Minibinder variants against Helicobacter 2-amino-4-hydroxy-6-hydroxymethyldihydropteridine pyrophosphokinase

Target sequence: MNLTLSASMYYPKIFSKTHRDSKRHNVVLLGIGGNQPQTPKAFRNLVRVLYANPNISHIESSSLLENPAFGFIHQPSFINATLFLHTAYTLTELYALVFYLERRFGRPRKRAFKNAPRIIDIDIIFFNTLILKRGYLTIPHPHWQNRESVCIPMSFMKFH

Starting binder sequence: MIEIDMIVPADASFRNLLRGFFEGYRQRREHPDKPVVVRYLFQATPDTERIAERTKETFRQLLEGLNKAGLRFEVR

Every effect reported here comes from scoring the interface of a predicted structure, so neither structures nor outcomes are measured.

Trial 1 is Arg29Asn, in the binder's first helix, and it is inferior by the score to the starting design, which remains the incumbent. The arginine rests against target Ile152. The asparagine variant cannot be placed reliably on the target, so its contacts offer no explanation.

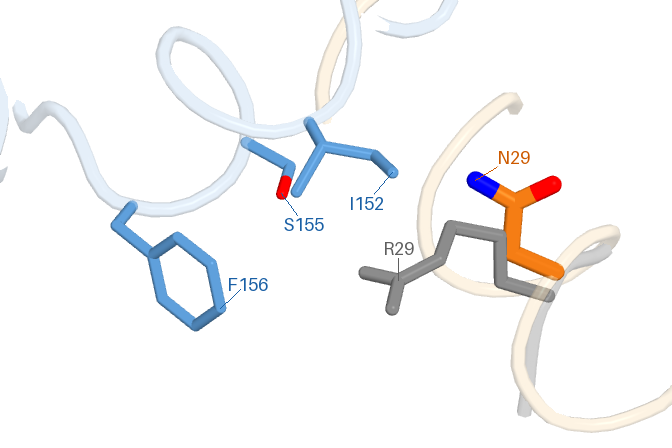
Arg29Asn laid onto the earlier pose, with the old side chain gray, the new one orange, and target Ile152, Ser155 and Phe156 blue. Throughout, dashed lines are the polar contacts of just the one model drawn; the text goes by what most predictions agree on, which may be fewer bonds.

Trial 2, Tyr25Trp, scores about level with the incumbent and is not kept. The tyrosine, also in the first helix, lies against target Cys151 and Ser155. The pose with tryptophan is uncertain, so the tie is weak evidence that a larger ring fits.

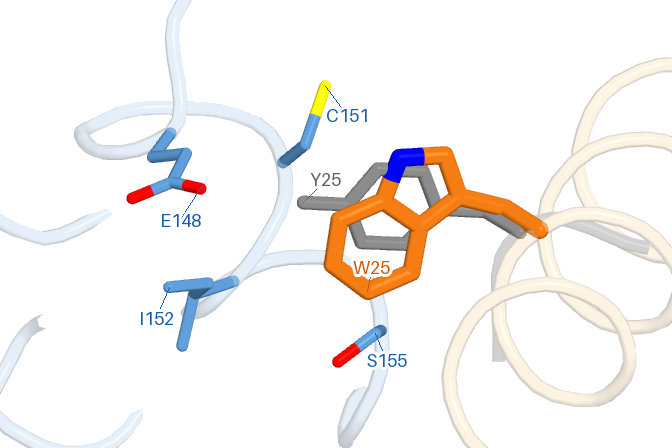
Tyr25Trp beside target Glu148, Cys151, Ile152 and Ser155.

In trial 3, Leu66Phe makes no appreciable difference to the score, and the incumbent stays. This loop leucine touches target Trp144 and Gln145, while phenylalanine keeps only Gln145. Hydrogen bonds appear from binder Arg29 to target Ser155 and from the binder's Glu64 backbone to Gln145, without net benefit.

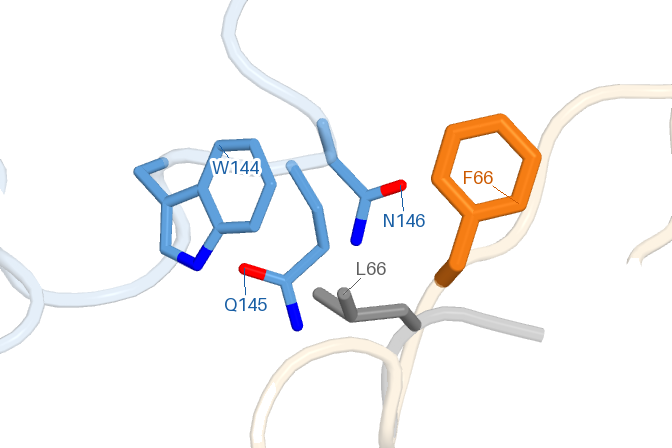
Leu66Phe with target Trp144, Gln145 and Asn146.

Trial 4, Phe21Ser, is predicted to bind worse and is dropped. The first-helix phenylalanine meets target Trp144, and the serine variant has no dependable pose. A small polar group probably cannot replace a ring against the broad indole surface.

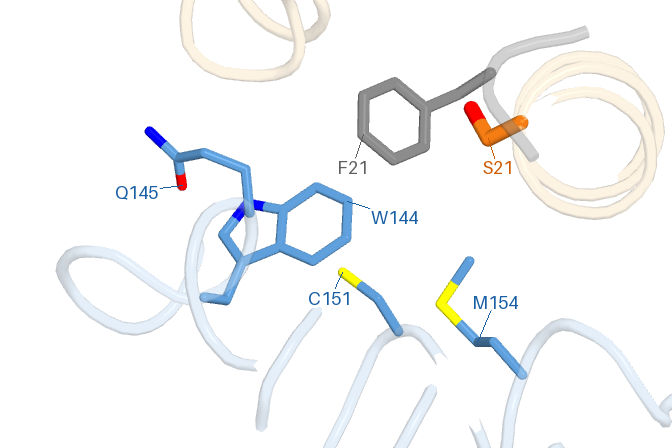
Phe21Ser with target Trp144, Gln145, Cys151 and Met154.

Trial 5 makes Leu66Ala, which is superior by the score and becomes the incumbent. Like phenylalanine, alanine gives up target Trp144 and keeps Gln145, and the binder's Glu64 backbone again bonds to Gln145. This time binder Lys68 also gains a hydrogen bond to target Asn146. A small side chain may let the binder's loop settle more comfortably against the target's.

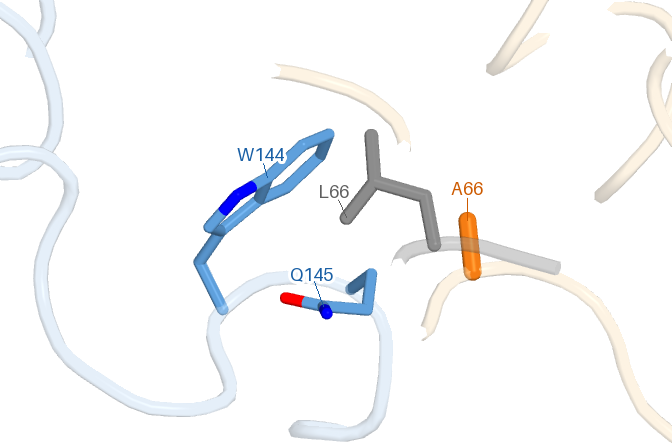
Leu66Ala next to target Trp144 and Gln145.

With Phe14Tyr, trial 6 is predicted to bind worse than the new incumbent and is set aside. In the first helix, the phenylalanine sits against target Val27 and Phe126. An added hydroxyl may be too polar or bulky for that patch, though the variant's placement is too uncertain to show it.

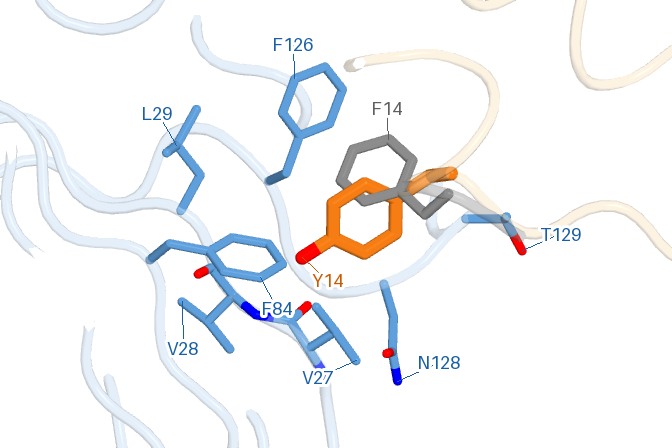
Phe14Tyr among target Val27, Leu29, Phe84, Phe126 and Asn128.

Trial 7, Phe14Leu, is far superior by the score, and the edit joins Leu66Ala in the incumbent. Leucine retains target Val27 and Phe126 and also reaches Asn128. The change in contacts is modest for so large a gain, which suggests that shape matters: a compact, branched hydrophobe may nestle where a rigid ring fits awkwardly.

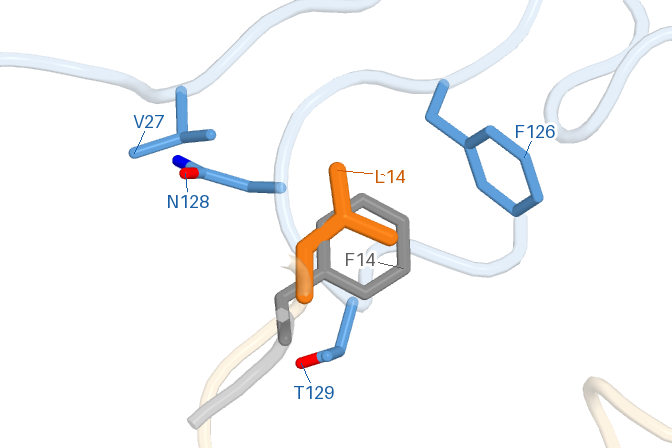
Phe14Leu with target Val27, Phe126, Asn128 and Thr129.

Ser13Thr, in trial 8, leaves the score essentially unchanged and is not adopted. Either residue, in the loop before the first helix, only grazes target Thr129, so the extra methyl group seems to have little to engage.

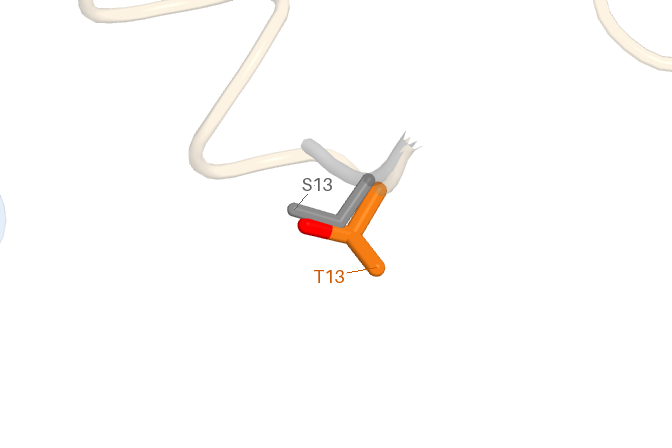
Ser13Thr, with no target residue near enough to be drawn.

Trial 9 introduces Tyr25Gln and is inferior by the score, so tyrosine stays. In the incumbent its ring covers target Cys151, Ile152 and Ser155, whereas glutamine merely brushes Gln145. Binder Lys68 also loses its hydrogen bonds to target Asn146 and the Gln145 backbone. A flexible amide is probably a poor substitute for a ring across this target helix.

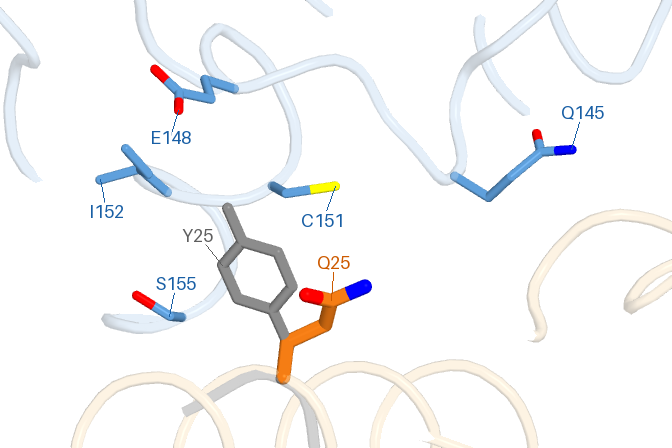
Tyr25Gln with target Gln145, Cys151, Ile152 and Ser155.

Trial 10, Arg15Ser, is predicted to bind about as well as the incumbent, which stands. The first-helix arginine lies along target Phe159 and His160 and hydrogen-bonds to their backbones and to His86. Serine makes only faint contact with target Val27, Phe84 and Phe159. The arginine's bonds apparently bring little net benefit, perhaps because they compete with water.

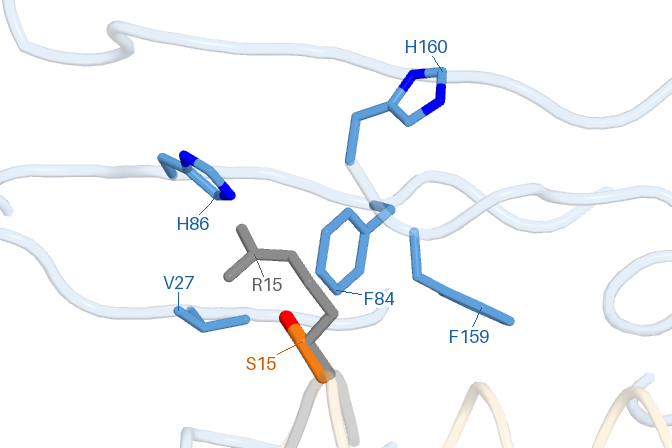
Arg15Ser with target Val27, Phe84, His86, Phe159 and His160.

In trial 11, Phe21Tyr roughly ties the incumbent and is not carried forward. Phenylalanine here touches target Trp144 and Gln145, and tyrosine keeps Trp144. Binder Tyr25 loses target Ile152, and binder Ala66 loses Gln145. Taken with the serine result, this suggests that a ring against Trp144 is the important feature.

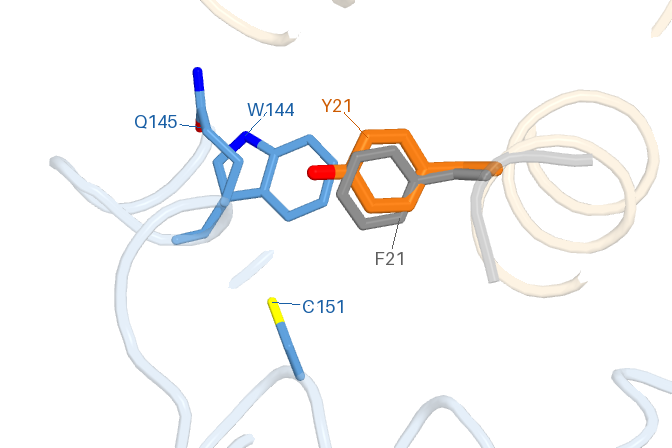
Phe21Tyr beside target Trp144, Gln145 and Cys151.

Trial 12 is Phe22Ala, which is predicted to bind better and enters the incumbent. The first-helix phenylalanine spans target Trp144, Cys151, Met154, Ser155 and Phe159, and alanine keeps only Ser155 and Phe159. Its neighbours gain ground: binder Phe21 reaches target Cys151 and Met154, and binder Leu18 reaches target Leu29. Meanwhile binder Phe21 and Ala66 leave target Gln145, and binder Thr58 leaves target Thr129. Removing the ring plausibly relieves crowding and lets the helix seat better.

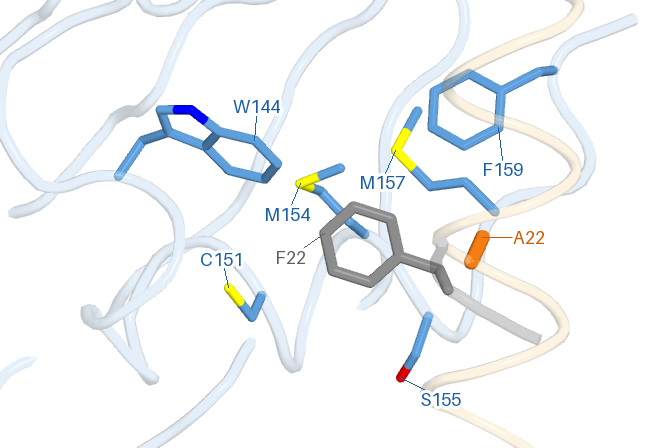
Phe22Ala among target Trp144, Cys151, Met154, Ser155 and Phe159.

Arg28Trp, in trial 13, scores about the same as this incumbent and is not kept. Neither side chain holds a consistent target contact from this first-helix position. Binder Arg29 trades target Ser155 and Phe156 for Ile152, binder Thr58 regains target Thr129, and binder Lys68 bonds to target Asn146, with no net effect.

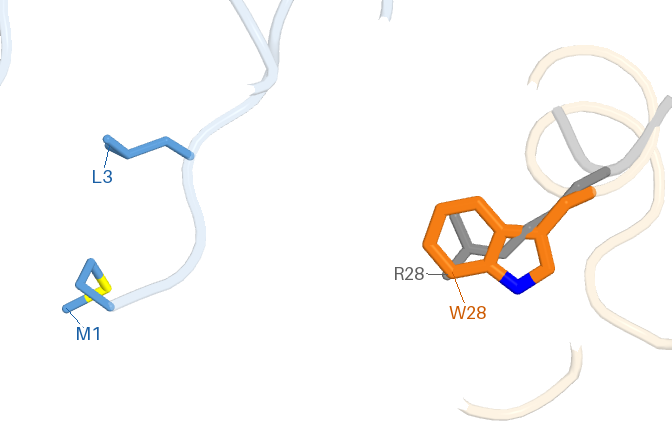
Arg28Trp with target Met1 and Leu3.

Trial 14, Lys68Arg, is neutral by the score, so lysine remains. Both cationic side chains hydrogen-bond from the binder's loop to the backbone of target Gln145, and either seems able to fill that role. A new bond from binder Tyr25 to target Glu148 brings no evident advantage.

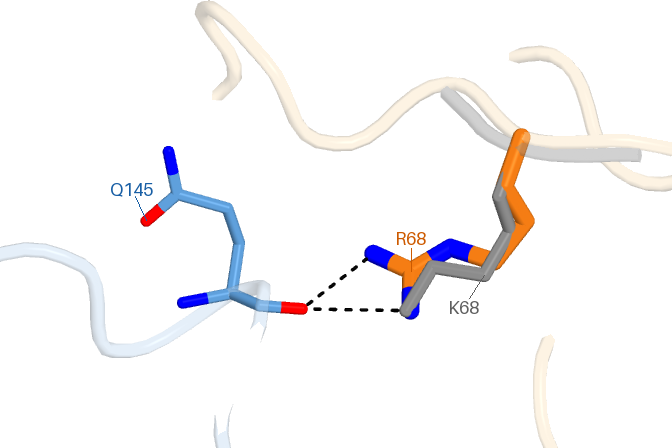
Lys68Arg next to target Gln145.

For trial 15, Arg29Met, predicted binding is about unchanged and the incumbent holds. The arginine now hydrogen-bonds to target Ser155 and leans on Phe156, while methionine lies against Ile152 and Phe156. Binder Arg26 also picks up Phe156, and binder Thr58 picks up target Thr129. Added packing may offset the lost bond, or neither may matter much.

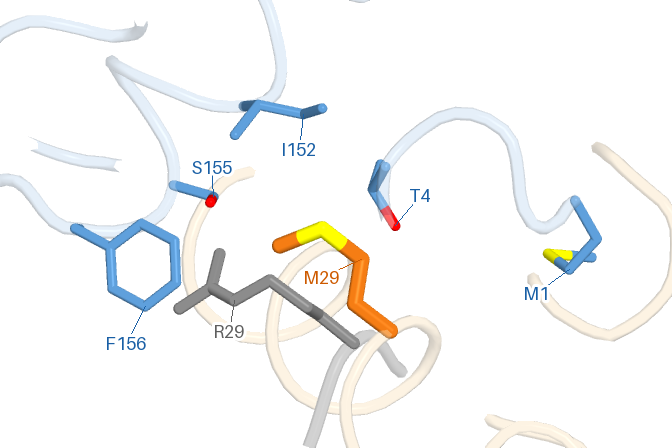
Arg29Met with target Ile152, Ser155 and Phe156.

Trial 16, Arg29Val, also scores level and is not adopted. Valine gives up target Ser155 and Phe156 and finds no lasting partner, though binder Arg26 and Thr58 again gain target Phe156 and Thr129, respectively. Direct contact from position 29 looks dispensable in this incumbent, which leaves the asparagine penalty in the starting design unexplained.

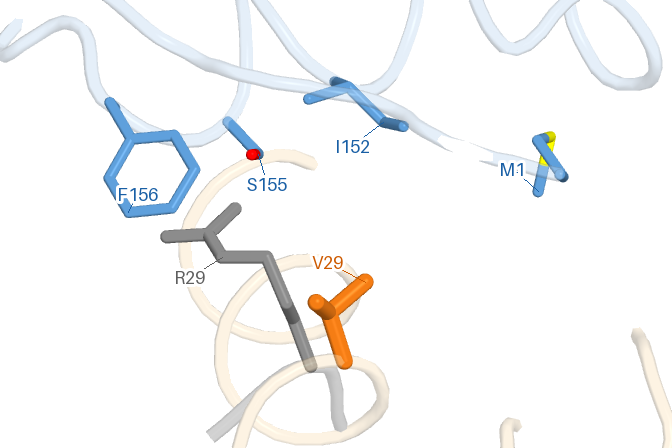
Arg29Val with target Met1, Ile152, Ser155 and Phe156.

In trial 17, Arg15His is predicted to bind much like the incumbent, which is retained. Histidine preserves the hydrogen bonds to target His86 and the His160 backbone and stays against Phe84, but its other packing moves from Phe159 and His160 to Val27 and His86. Binder Leu17 gains target Phe126, binder Arg29 gains target Ile152, and binder Ala22 loses Phe159. As with serine, the position appears tolerant.

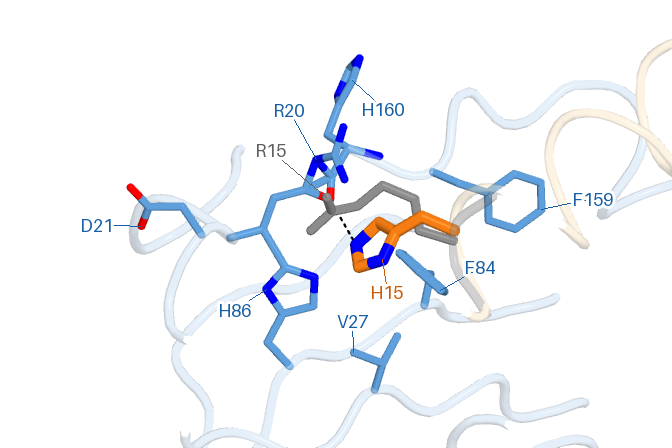
Arg15His among target Val27, Phe84, His86, Phe159 and His160.

Trial 18 makes Leu14Arg, which is far inferior by the score and is discarded. Arginine leaves target Val27 and Phe126 and lies against the polar loop residues Asn128 and Thr129. Binder Leu18 exchanges target Leu29 for Met154, binder Arg15 loses target Phe159, and binder Phe21 and Ala66 return to target Gln145. A long, charged side chain probably cannot occupy the nonpolar site that leucine fills.

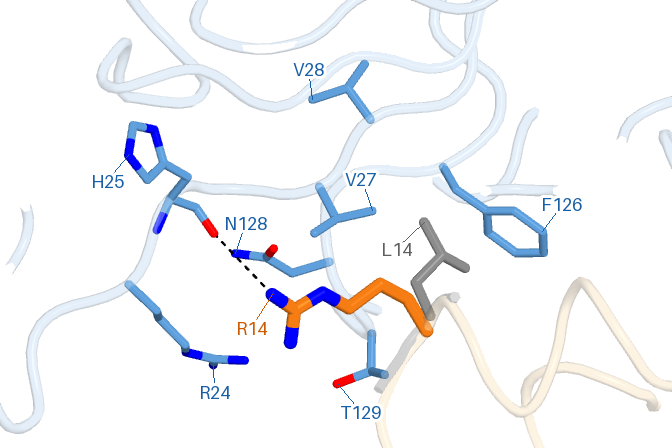
Leu14Arg with target Val27, Phe126, Asn128 and Thr129.

Trial 19, Tyr25Phe, is on a par with the incumbent by the score, and tyrosine is kept. Phenylalanine holds target Cys151 and Ser155 and swaps Ile152 for Trp144 and Met154. Among other shifts, binder Leu14 gains target Val28, binder Phe21 loses Cys151, and the binder's Glu64 backbone loses its bond to target Gln145. The ring seems to matter more than its hydroxyl.

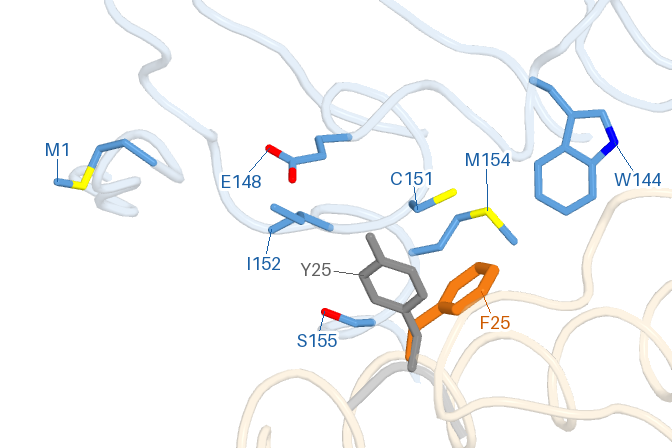
Tyr25Phe with target Trp144, Cys151, Ile152, Met154 and Ser155.

The best design overall is the incumbent from trial 12, Phe14Leu + Phe22Ala + Leu66Ala. It is predicted to bind far better than the start, and its interface is modelled with confidence.

Final binder sequence: MIEIDMIVPADASLRNLLRGFAEGYRQRREHPDKPVVVRYLFQATPDTERIAERTKETFRQLLEGANKAGLRFEVR

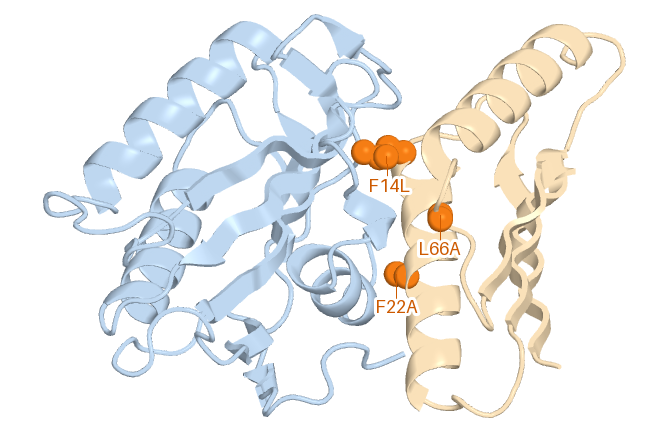
The whole final complex, with the target pale blue, the binder pale orange, and the side chains that differ from the start as orange spheres.

The predictions favor a binder whose first helix presents a nonpolar face of well-matched sizes. Position 14 shows the largest effects: leucine suits target Val27 and Phe126, aromatic rings do less well, and arginine is strongly disfavored. Binder positions 21 and 25 favor rings, phenylalanine or tyrosine, against target Trp144 and the helix surface from Cys151 to Ser155. Serine at 21 and glutamine at 25 are best avoided. Alanine is preferred to the larger residues tried at binder positions 22 and 66, even though it touches less of the target itself.

In the final model, binder Leu18 also sits among target Leu29, Phe84, Phe126 and Phe159, and binder Arg19 bonds to the backbone of target Lys158 and Phe159. The binder's second helix brings Gln61 and Leu62 against target Ile131, with Leu62 extending to Phe126, Thr129 and Pro140. No trial edits these binder positions, so their preferences are untested.

The predictions are more permissive at the polar contacts that are varied. Binder position 68 takes lysine or arginine against the target's Gln145 backbone, and position 15 takes arginine, histidine or serine. Position 29 accepts arginine, methionine or valine in the final background, although asparagine is disfavored in the starting one. Overall, the predictions favor keeping the aromatic contacts at 21 and 25 and trimming bulk at 14, 22 and 66, while an extra hydrogen bond alone is no assurance of a gain.